# Shaping a minibinder for PTS sugar transporter subunit IIA

A histidine on a β-strand stands out in this binding site, which is built mostly from helices and loops. It belongs to the target, PTS sugar transporter subunit IIA from Lentisphaerota, here paired with an 81-residue minibinder.

Target sequence: MSRDDIRRLLPEMEKSCFSDVLRPEHIILDLQADCLEQVYAELISTLVSDSKPEMRRLCLQDILDREKTASTFLGHGVALPHSISGGVKSLKAALGLKTQGFVCQQNRINIFLLCLCPEEQHRRYLHFIYRAANILLMPENRQDLLLANSTAQALEIMQIAY

Starting binder: SEEEERLLEERLLIVLGIVPVEYLDEETGEAFADAVEEILENKDLDADEKFKRLVEVAEATKEKILRDNPELRRRRRRRRR

Predicted structure:
């Protein structure tokens, strides 16, 4: 695999703003959930109105079903639970933080970036996840996220508004 | 399968997101690409183990780039302005 092959794998790099994808109200600085499924439900509640409980349940089931195919844990305390879902009309993400972390299958997870998208926006999801991985897999950025005092600080670290 | 191919594409993009590719010189880039190919072709590794190994190779490559370009260790990249 050459450098040219690597570049062919990358999504076309456009100047993309993802401020519609991850918003301040989608960020939970201190997750209150007691288990992994509750973490996902807590995060989905920032993306889907409580007046649409069927859509919340659909999104949750889609995330859980997607995890059955393969792990979404990245290591370093980071998980990227995600799915294609009819419960959303566009790519949406929620960020959840817990300094103590959650222990799951011998992994401690402090940072969850949950993503849902309709099938037609899967290409945009790939661009988003490429940028998110670049940020979340640097130790300095993870440390700064876990110390953030506001959702605005967390958004700045995630570099969403470019 | 189609699901397996999508999973691989997602995982490869995550792995490539670890490496600051704009600072990747030719020798380092070819070493990284060779390591990726070796992992992907290893039939003794399942998909999750392949992903773990790919992340490890990408992190090692990033560490080399950071050693060669110490300005990238700063809290914010210059392009964030």
């Amino acid at each position: 695999m050459s450098r040219d092959d690597i570049r062919r794998l990358l999504p076309e790099m456009e100047k993309s703003c993802f401020s519609d994808v991850l918003r301040p109200e989608h960020i939970i600085l201190d997750l209150q959930a007691d288990c992994l499924e509750q973490v996902y439900a807590e995060l989905i509640s920032t993306l889907v109105s409580d007046s649409k409980p069927e859509m919340r349940r659909l999104c949750l089931q889609d995330i859980l079903d997607r995890e059955k195919t393969a792990s979404t844990f990245l290591g370093h305390g980071v998980a990227l639970p995600h799915s294609i879902s009819g419960g959303v009309k566009s790519l949406k993400a929620a960020l959840g933080l817990k300094t103590q972390g959650f222990v799951c299958q011998q992994n401690r997870i402090n940072i969850f970036l949950l993503c849902l998208c309709p099938e037609e926006q899967h290409r945009r999801y790939l661009h988003f996840i490429y940028r998110a991985a670049n940020i979340l897999l640097m130790p300095e950025n993870r440390q700064d996220l876990l110390l953030a005092n506001s959702t605005a600080q967390a958004l700045e670290i995630m570099q969403i508004a470019y | 399968s189609e699901e397996e191919e999508r999973l691989l594409e997602e995982r490869l993009l995550i792995v490539l997101g670890i490496v600051p590719v704009e600072y990747l010189d030719e020798e380092t880039g070819e070493a990284f690409a060779d390591a990726v190919e070796e992992i992907l072709e290893n039939k003794d590794l399942d998909a999750d183990e392949k992903f773990k190994r790919l992340v490890e190779v990408a992190e090692a490559t990033k560490e080399k780039i950071l050693r060669d370009n110490p300005e990238l260790r700063r809290r914010r990249r210059r392009r964030r302005r």

Every structure and binding outcome below was computed, and none was measured.

At the start, the binder's first helix made most of the contacts, reaching that histidine, His82, and lying along the target's Leu126, Ile129 and Tyr130. Its third helix met the target's Leu74, His76 and Leu137. A script chose the replacements, all in the binder, and each mutant was built from and compared with the running best.

## 1. G17L and R80F

Binder Gly17, in helix 1, hydrogen-bonded through its backbone to target Asn134, while Arg80, in helix 4, had no lasting contact. With G17L and R80F in place, predicted binding was weaker than for the starting design. The mutant could not be placed reliably on the target. Glycine probably allowed a close approach that leucine obstructed, although the replacements were not tested separately.

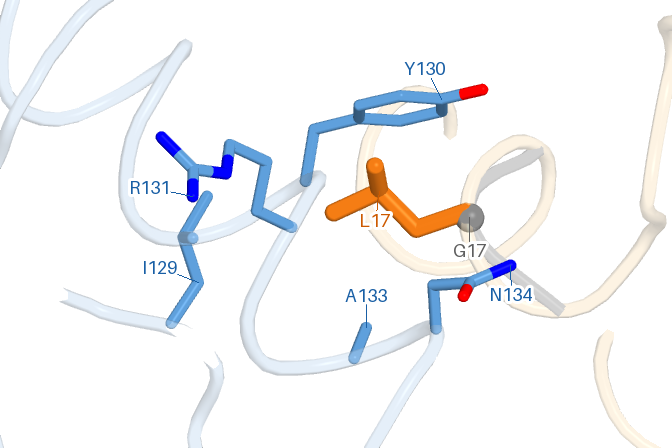
G17L overlaid on the earlier pose, with the old residue gray, the new one orange, and target Ile129, Tyr130, Ala133 and Asn134 blue. Here and below, any dashes link polar atoms that lie close in one sampled model; a bond that most other predictions lack is treated as absent in the text.

## 2. L13E, L16F, G17F and R77N

Binder Leu13 touched target Leu126, and binder Leu16 nestled among target Ile6, Leu9, Leu10 and Tyr130. Gly17 bonded to target Asn134, and Arg77 had no steady partner. This variant was predicted to engage the target less strongly than the running best did. No dependable pose emerged. Charge on a nonpolar surface or crowding at positions 16 and 17 could have been responsible.

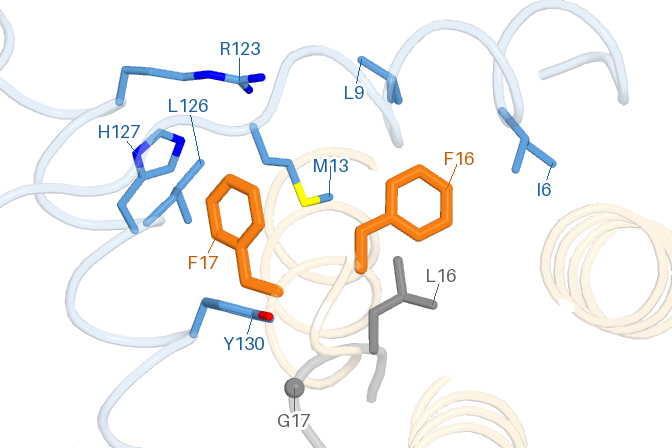
L16F and G17F with target Ile6, Leu9, Leu126 and Tyr130.

## 3. E10D

Binder Glu10, in helix 1, formed a salt bridge with target Arg66, hydrogen-bonded to His82 and His122, and rested against Tyr125. Swapping in E10D left a weaker predicted binder, whose position on the target was uncertain. Aspartate keeps the charge but is one methylene shorter, which suggests that reach mattered in this polar cluster.

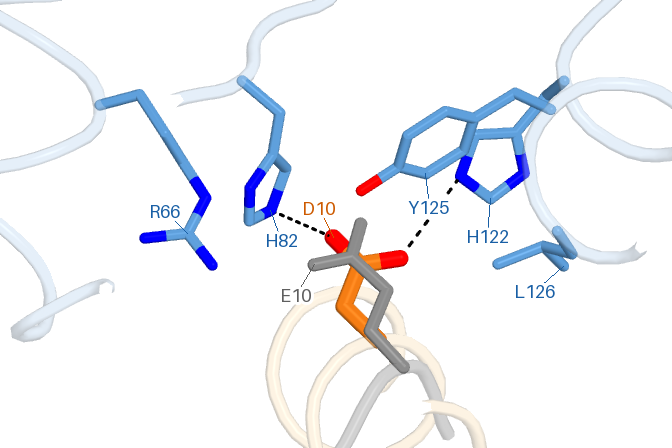
E10D with target Arg66, His82, His122 and Tyr125.

## 4. I18R

Binder Ile18, late in helix 1, lay against target Leu137. I18R left the modelled hold on the target looser, with no trustworthy pose. A long, charged side chain probably made a poor partner for the nonpolar leucine. The starting design remained the running best.

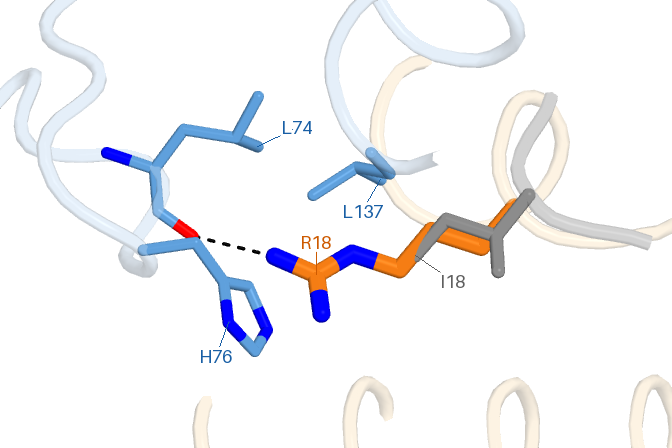
I18R with target Leu74, His76 and Leu137.

## 5. K62R

Binder Lys62, in helix 3, hydrogen-bonded to the backbone of target Leu137. The predicted interaction benefited from K62R, and this mutant became the running best. Arginine kept the bond and also leaned on target Met138, although binder Arg6 lost its hydrogen bond to target His122. The broad guanidinium group may have helped by offering both hydrogen-bond donors and a packing surface.

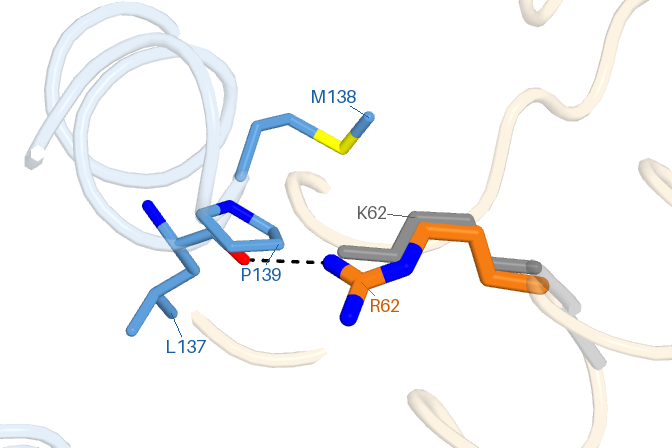
K62R with target Leu137, Met138 and Pro139.

## 6. E10Q and V21P

Binder Glu10 now engaged target Arg66, His82 and Ile129, while Val21, in the loop after helix 1, touched target Leu10. With E10Q and V21P in place, computed binding was far weaker than for the running best. The complex had no reliable arrangement. Glutamine cannot form a salt bridge and proline restricts the backbone, so either could have contributed.

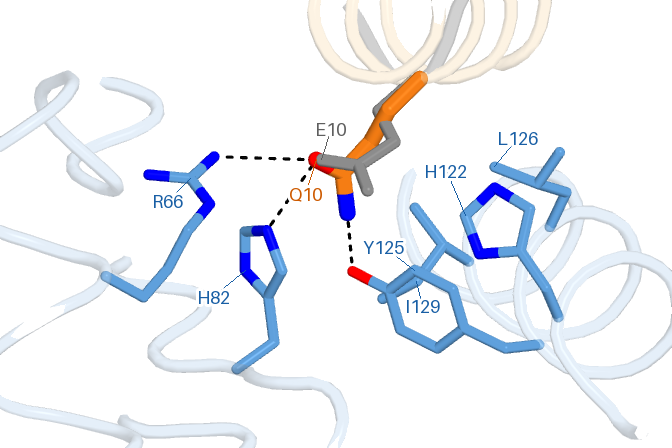
E10Q with target Arg66, His82, His122 and Ile129.

## 7. R6Q and L16R

Binder Arg6 paired with target Glu119 and lay against His122, and binder Leu16 contacted target Ile6, Leu9 and Leu10. The double mutant was predicted to engage the target less strongly than the running best did. Its placement was unresolved. Both losing the salt bridge and pushing a charge into a hydrophobic patch were plausible causes.

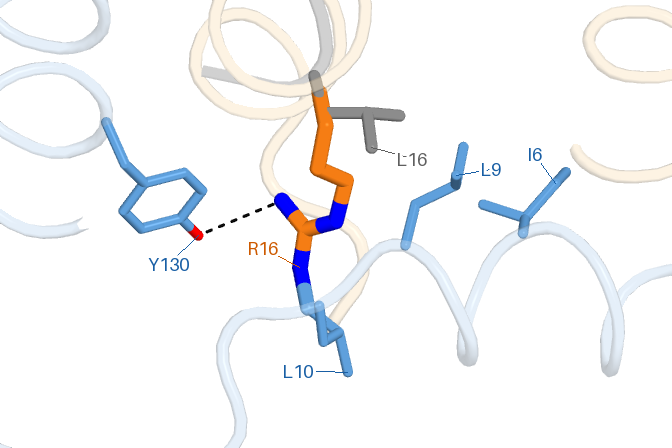
L16R with target Ile6, Leu9, Leu10 and Tyr130.

## 8. R11Q

Binder Arg11, in helix 1, hydrogen-bonded to the backbone of target Ser71. Swapping in R11Q made for a weaker predicted binder. Glutamine lost that bond and only grazed target Ala70. Elsewhere, binder Glu10 gained contact with target Leu126, and binder Glu3 left target Thr69. The shorter side chain probably could not reach the loop's backbone.

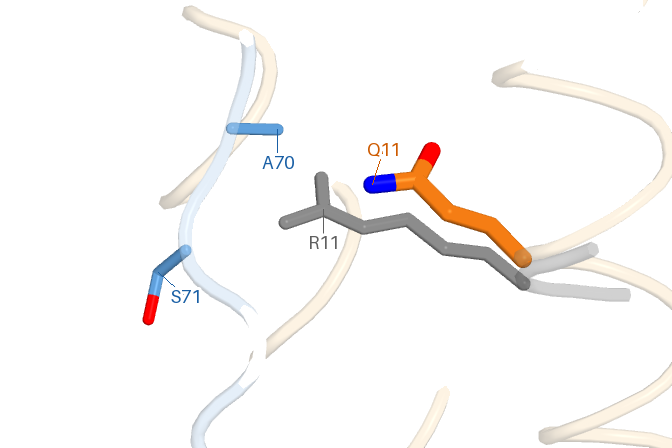
R11Q with target Ala70 and Ser71.

## 9. L13F and L24Y

Binder Leu13 rested on target Leu126, while the binder's loop residue Leu24 brushed target Arg3. L13F and L24Y left the predicted hold tighter, and both were carried forward.

Phe13 reached target Leu9, Met13, Leu126 and Ile129, whereas Tyr24 only skimmed target Ile6 and Arg7. Binder Glu9 and Glu10 regained bonds to target Arg123 and His122, respectively, and binder Leu16 lost target Leu10. The phenyl ring filling a hydrophobic hollow seemed the likelier explanation, but it was never tested alone.

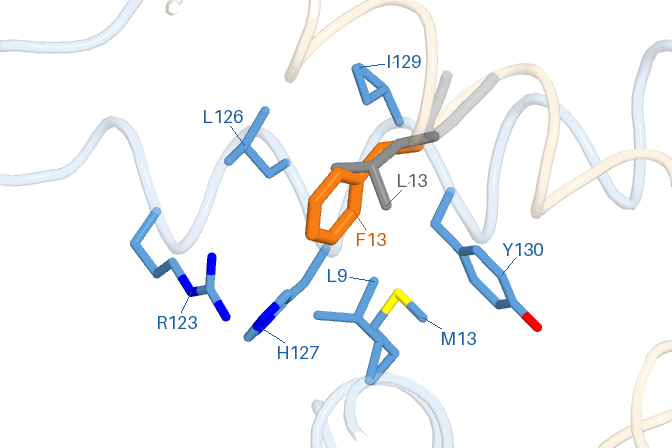
L13F with target Leu9, Met13, Leu126 and Ile129.

## 10. L7I

Binder Leu7, early in helix 1, touched target Ala70. The modelled interaction benefited from L7I, which joined the running best. Isoleucine contacted target Arg66 and Thr69 as well as Ala70, and binder Glu3 gained a hydrogen bond to Thr69. Since these side chains are isomers, the gain probably came from shape, with branching nearer the backbone suiting this surface.

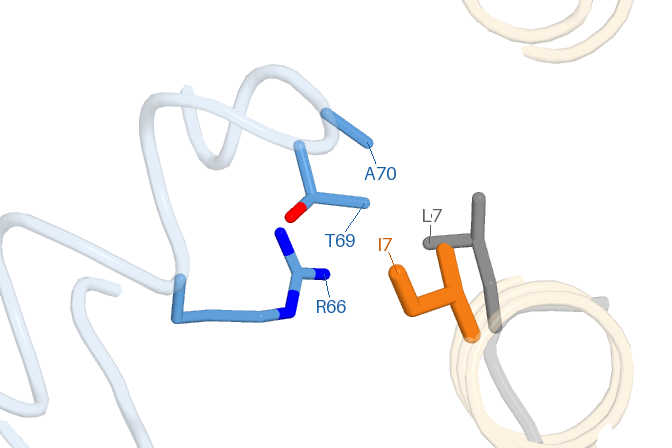
L7I with target Arg66, Thr69 and Ala70.

## 11. E9Y

Binder Glu9, in helix 1, lay against target Leu126. With E9Y in place, predicted binding was about the same, and the running best was retained. Tyrosine touched target Met1 instead, while binder Glu10 gained packing against target His82. The contacts gained and lost may have balanced out.

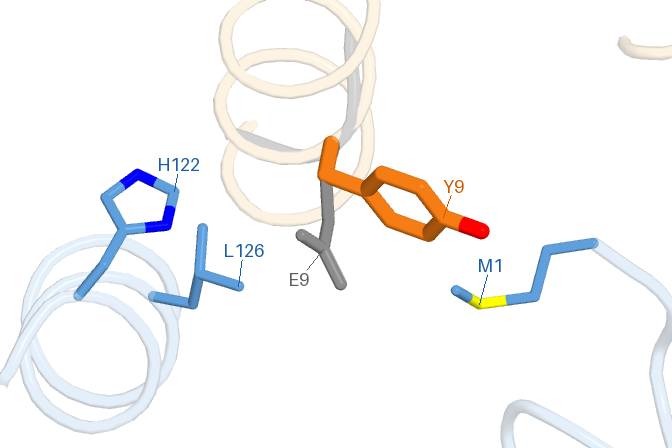
E9Y with target Met1, His122 and Leu126.

## 12. L16M and E59L

Binder Leu16 contacted target Ile6, Leu10 and Tyr130, and binder Glu59, in helix 3, touched and hydrogen-bonded to target His76. This variant was predicted to engage the target more strongly and became the running best.

Met16 kept Ile6 and Tyr130, while Leu59 stayed against His76, which now hydrogen-bonded to binder Glu56. Flexible methionine may have fitted better, or leucine may have improved packing while its neighbour took over the polar role. Their contributions could not be separated.

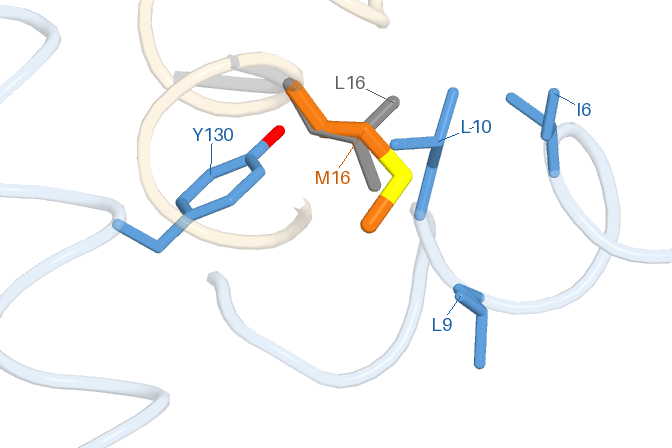
L16M with target Ile6, Leu9, Leu10 and Tyr130.

## 13. R11H and R62I

Binder Arg11 bonded to the backbone of target Ser71, despite the nearby like charge of target Arg66. Binder Arg62 bonded to the backbone of target Leu137 and touched Met138. R11H and R62I left the computed hold far looser.

His11 merely brushed target Arg66, Ala70 and Ser71, and Ile62 found no steady partner. Binder Ile7, Phe13 and Ile14 also lost some packing, although binder Leu66 and Arg76 gained contacts with target Met138 and Asn134. Losing both bonds to the target's backbone probably contributed to the decline.

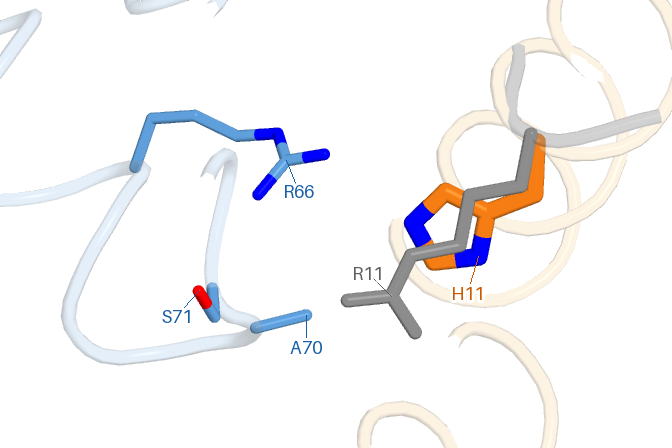
R11H with target Arg66, Ala70 and Ser71.

## 14. E9L

Binder Glu9 now formed a salt bridge with target Arg123 besides touching Leu126. The predicted interaction was essentially unaffected by E9L, which was not kept. Leucine preserved the Leu126 contact without the salt bridge. Together with E9Y, this suggested that charge here added little.

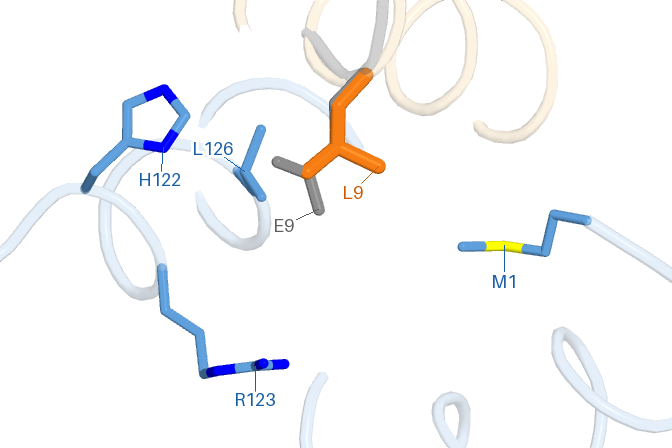
E9L with target Met1, His122, Arg123 and Leu126.

## 15. I14R

Binder Ile14, in helix 1, sat among target Leu74, Leu80, Ile129 and Ala133. Swapping in I14R produced a far weaker predicted binder, for which no credible placement was found. This nonpolar pocket probably offered neither room for arginine nor compensation for stripping water from its charge.

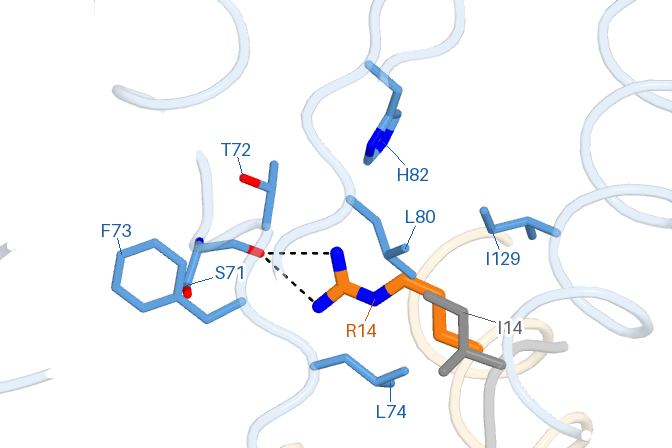
I14R with target Leu74, Leu80, His82 and Ile129.

## 16. E10T and R62I

Binder Glu10 bonded to target Arg66, His82 and His122 and touched Tyr125 and Leu126, while binder Arg62 held target Leu137 and Met138. The modelled interaction suffered greatly with E10T and R62I.

The binder shifted, bringing Thr10 against target Ser71, Thr72 and Phe73, and Ile62 against target Arg123. Binder Phe13 lost target Met13 and Ile129. Removing polar anchors from both helices may have let the binder slip, though neither replacement could be blamed alone.

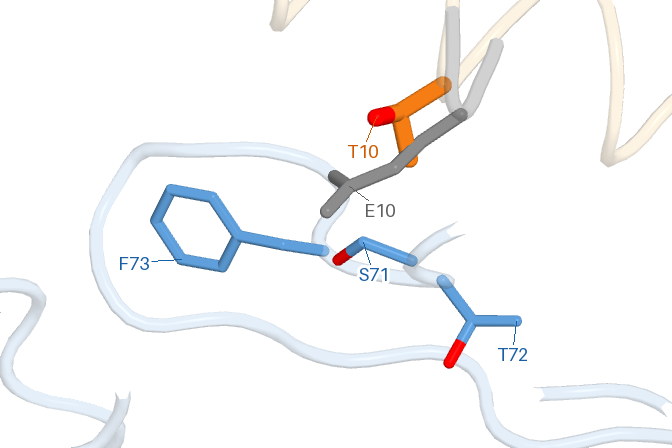
E10T with target Ser71, Thr72 and Phe73, the old binder overlaid on the new pose.

## 17. P20N, Y24L, E41N and L66F

The binder's loop residues Pro20 and Tyr24 had no lasting target contact, nor did Glu41 in helix 2. Leu66, in helix 3, grazed target Met138. With all four replacements in place, predicted binding was stronger than for the running best, and they were kept.

Phe66 settled against Met138. Asn20 lightly touched target Tyr130 and Asn134, the restored Leu24 brushed target Leu10, and Asn41 remained unengaged. Binder Ile18 gained target Ala133, and binder Val21 met target Tyr130, also hydrogen-bonding to it through the valine backbone. Aromatic packing, a better-seated loop or both could explain the gain.

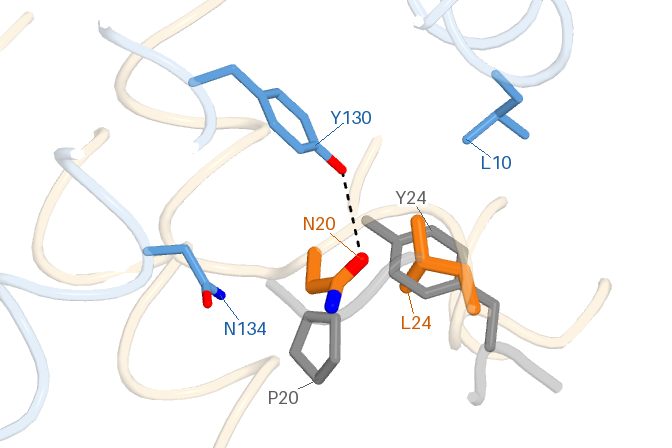
Y24L and P20N with target Leu10, Tyr130 and Asn134.

## The final design and what the target wants

Mutant 17 was the overall best, with a confidently modelled interface and far stronger predicted binding than the start. It carried L7I, L13F, L16M, P20N, E41N, E59L, K62R and L66F.

Final binder: SEEEERILEERLFIVMGIVNVEYLDEETGEAFADAVEEILNNKDLDADEKFKRLVEVALATREKIFRDNPELRRRRRRRRR

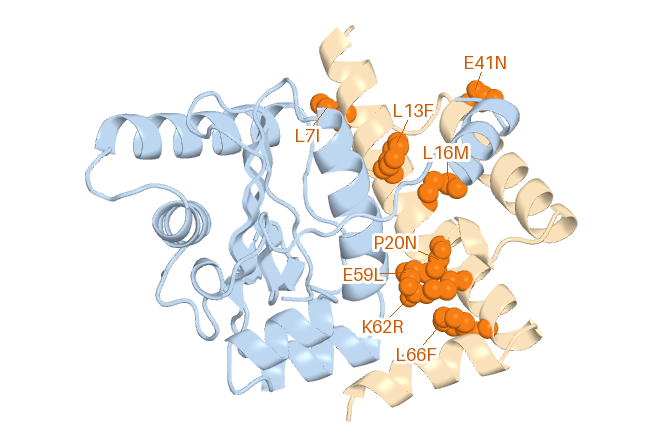
The final complex, with the target pale blue, the binder pale orange and side chains that differ from the start as orange spheres.

The predictions favored a nonpolar face on binder helix 1. Isoleucine suited position 7, beside target Thr69 and Ala70, position 14, in the pocket around target Leu74 and Ile129, and position 18, against target Leu137. Binder Phe13 and Met16 extended that face, and Leu59 and Phe66 added packing from helix 3, although these four were supported only in combination with other replacements.

Around this core, the predictions favored long polar side chains: glutamate at binder position 10 for target Arg66, His82 and His122, and arginines at 11 and 62 for the backbone of target Ser71 and Leu137. Position 9 was tolerant.

They disfavored shortening binder Glu10 or Arg11 and putting arginine at 14 or 18. Less certainly, since the evidence came from combined replacements, they also argued against charge at 13 or 16, isoleucine at 62, and a bulky side chain in place of Gly17, where the binder's backbone met the target directly.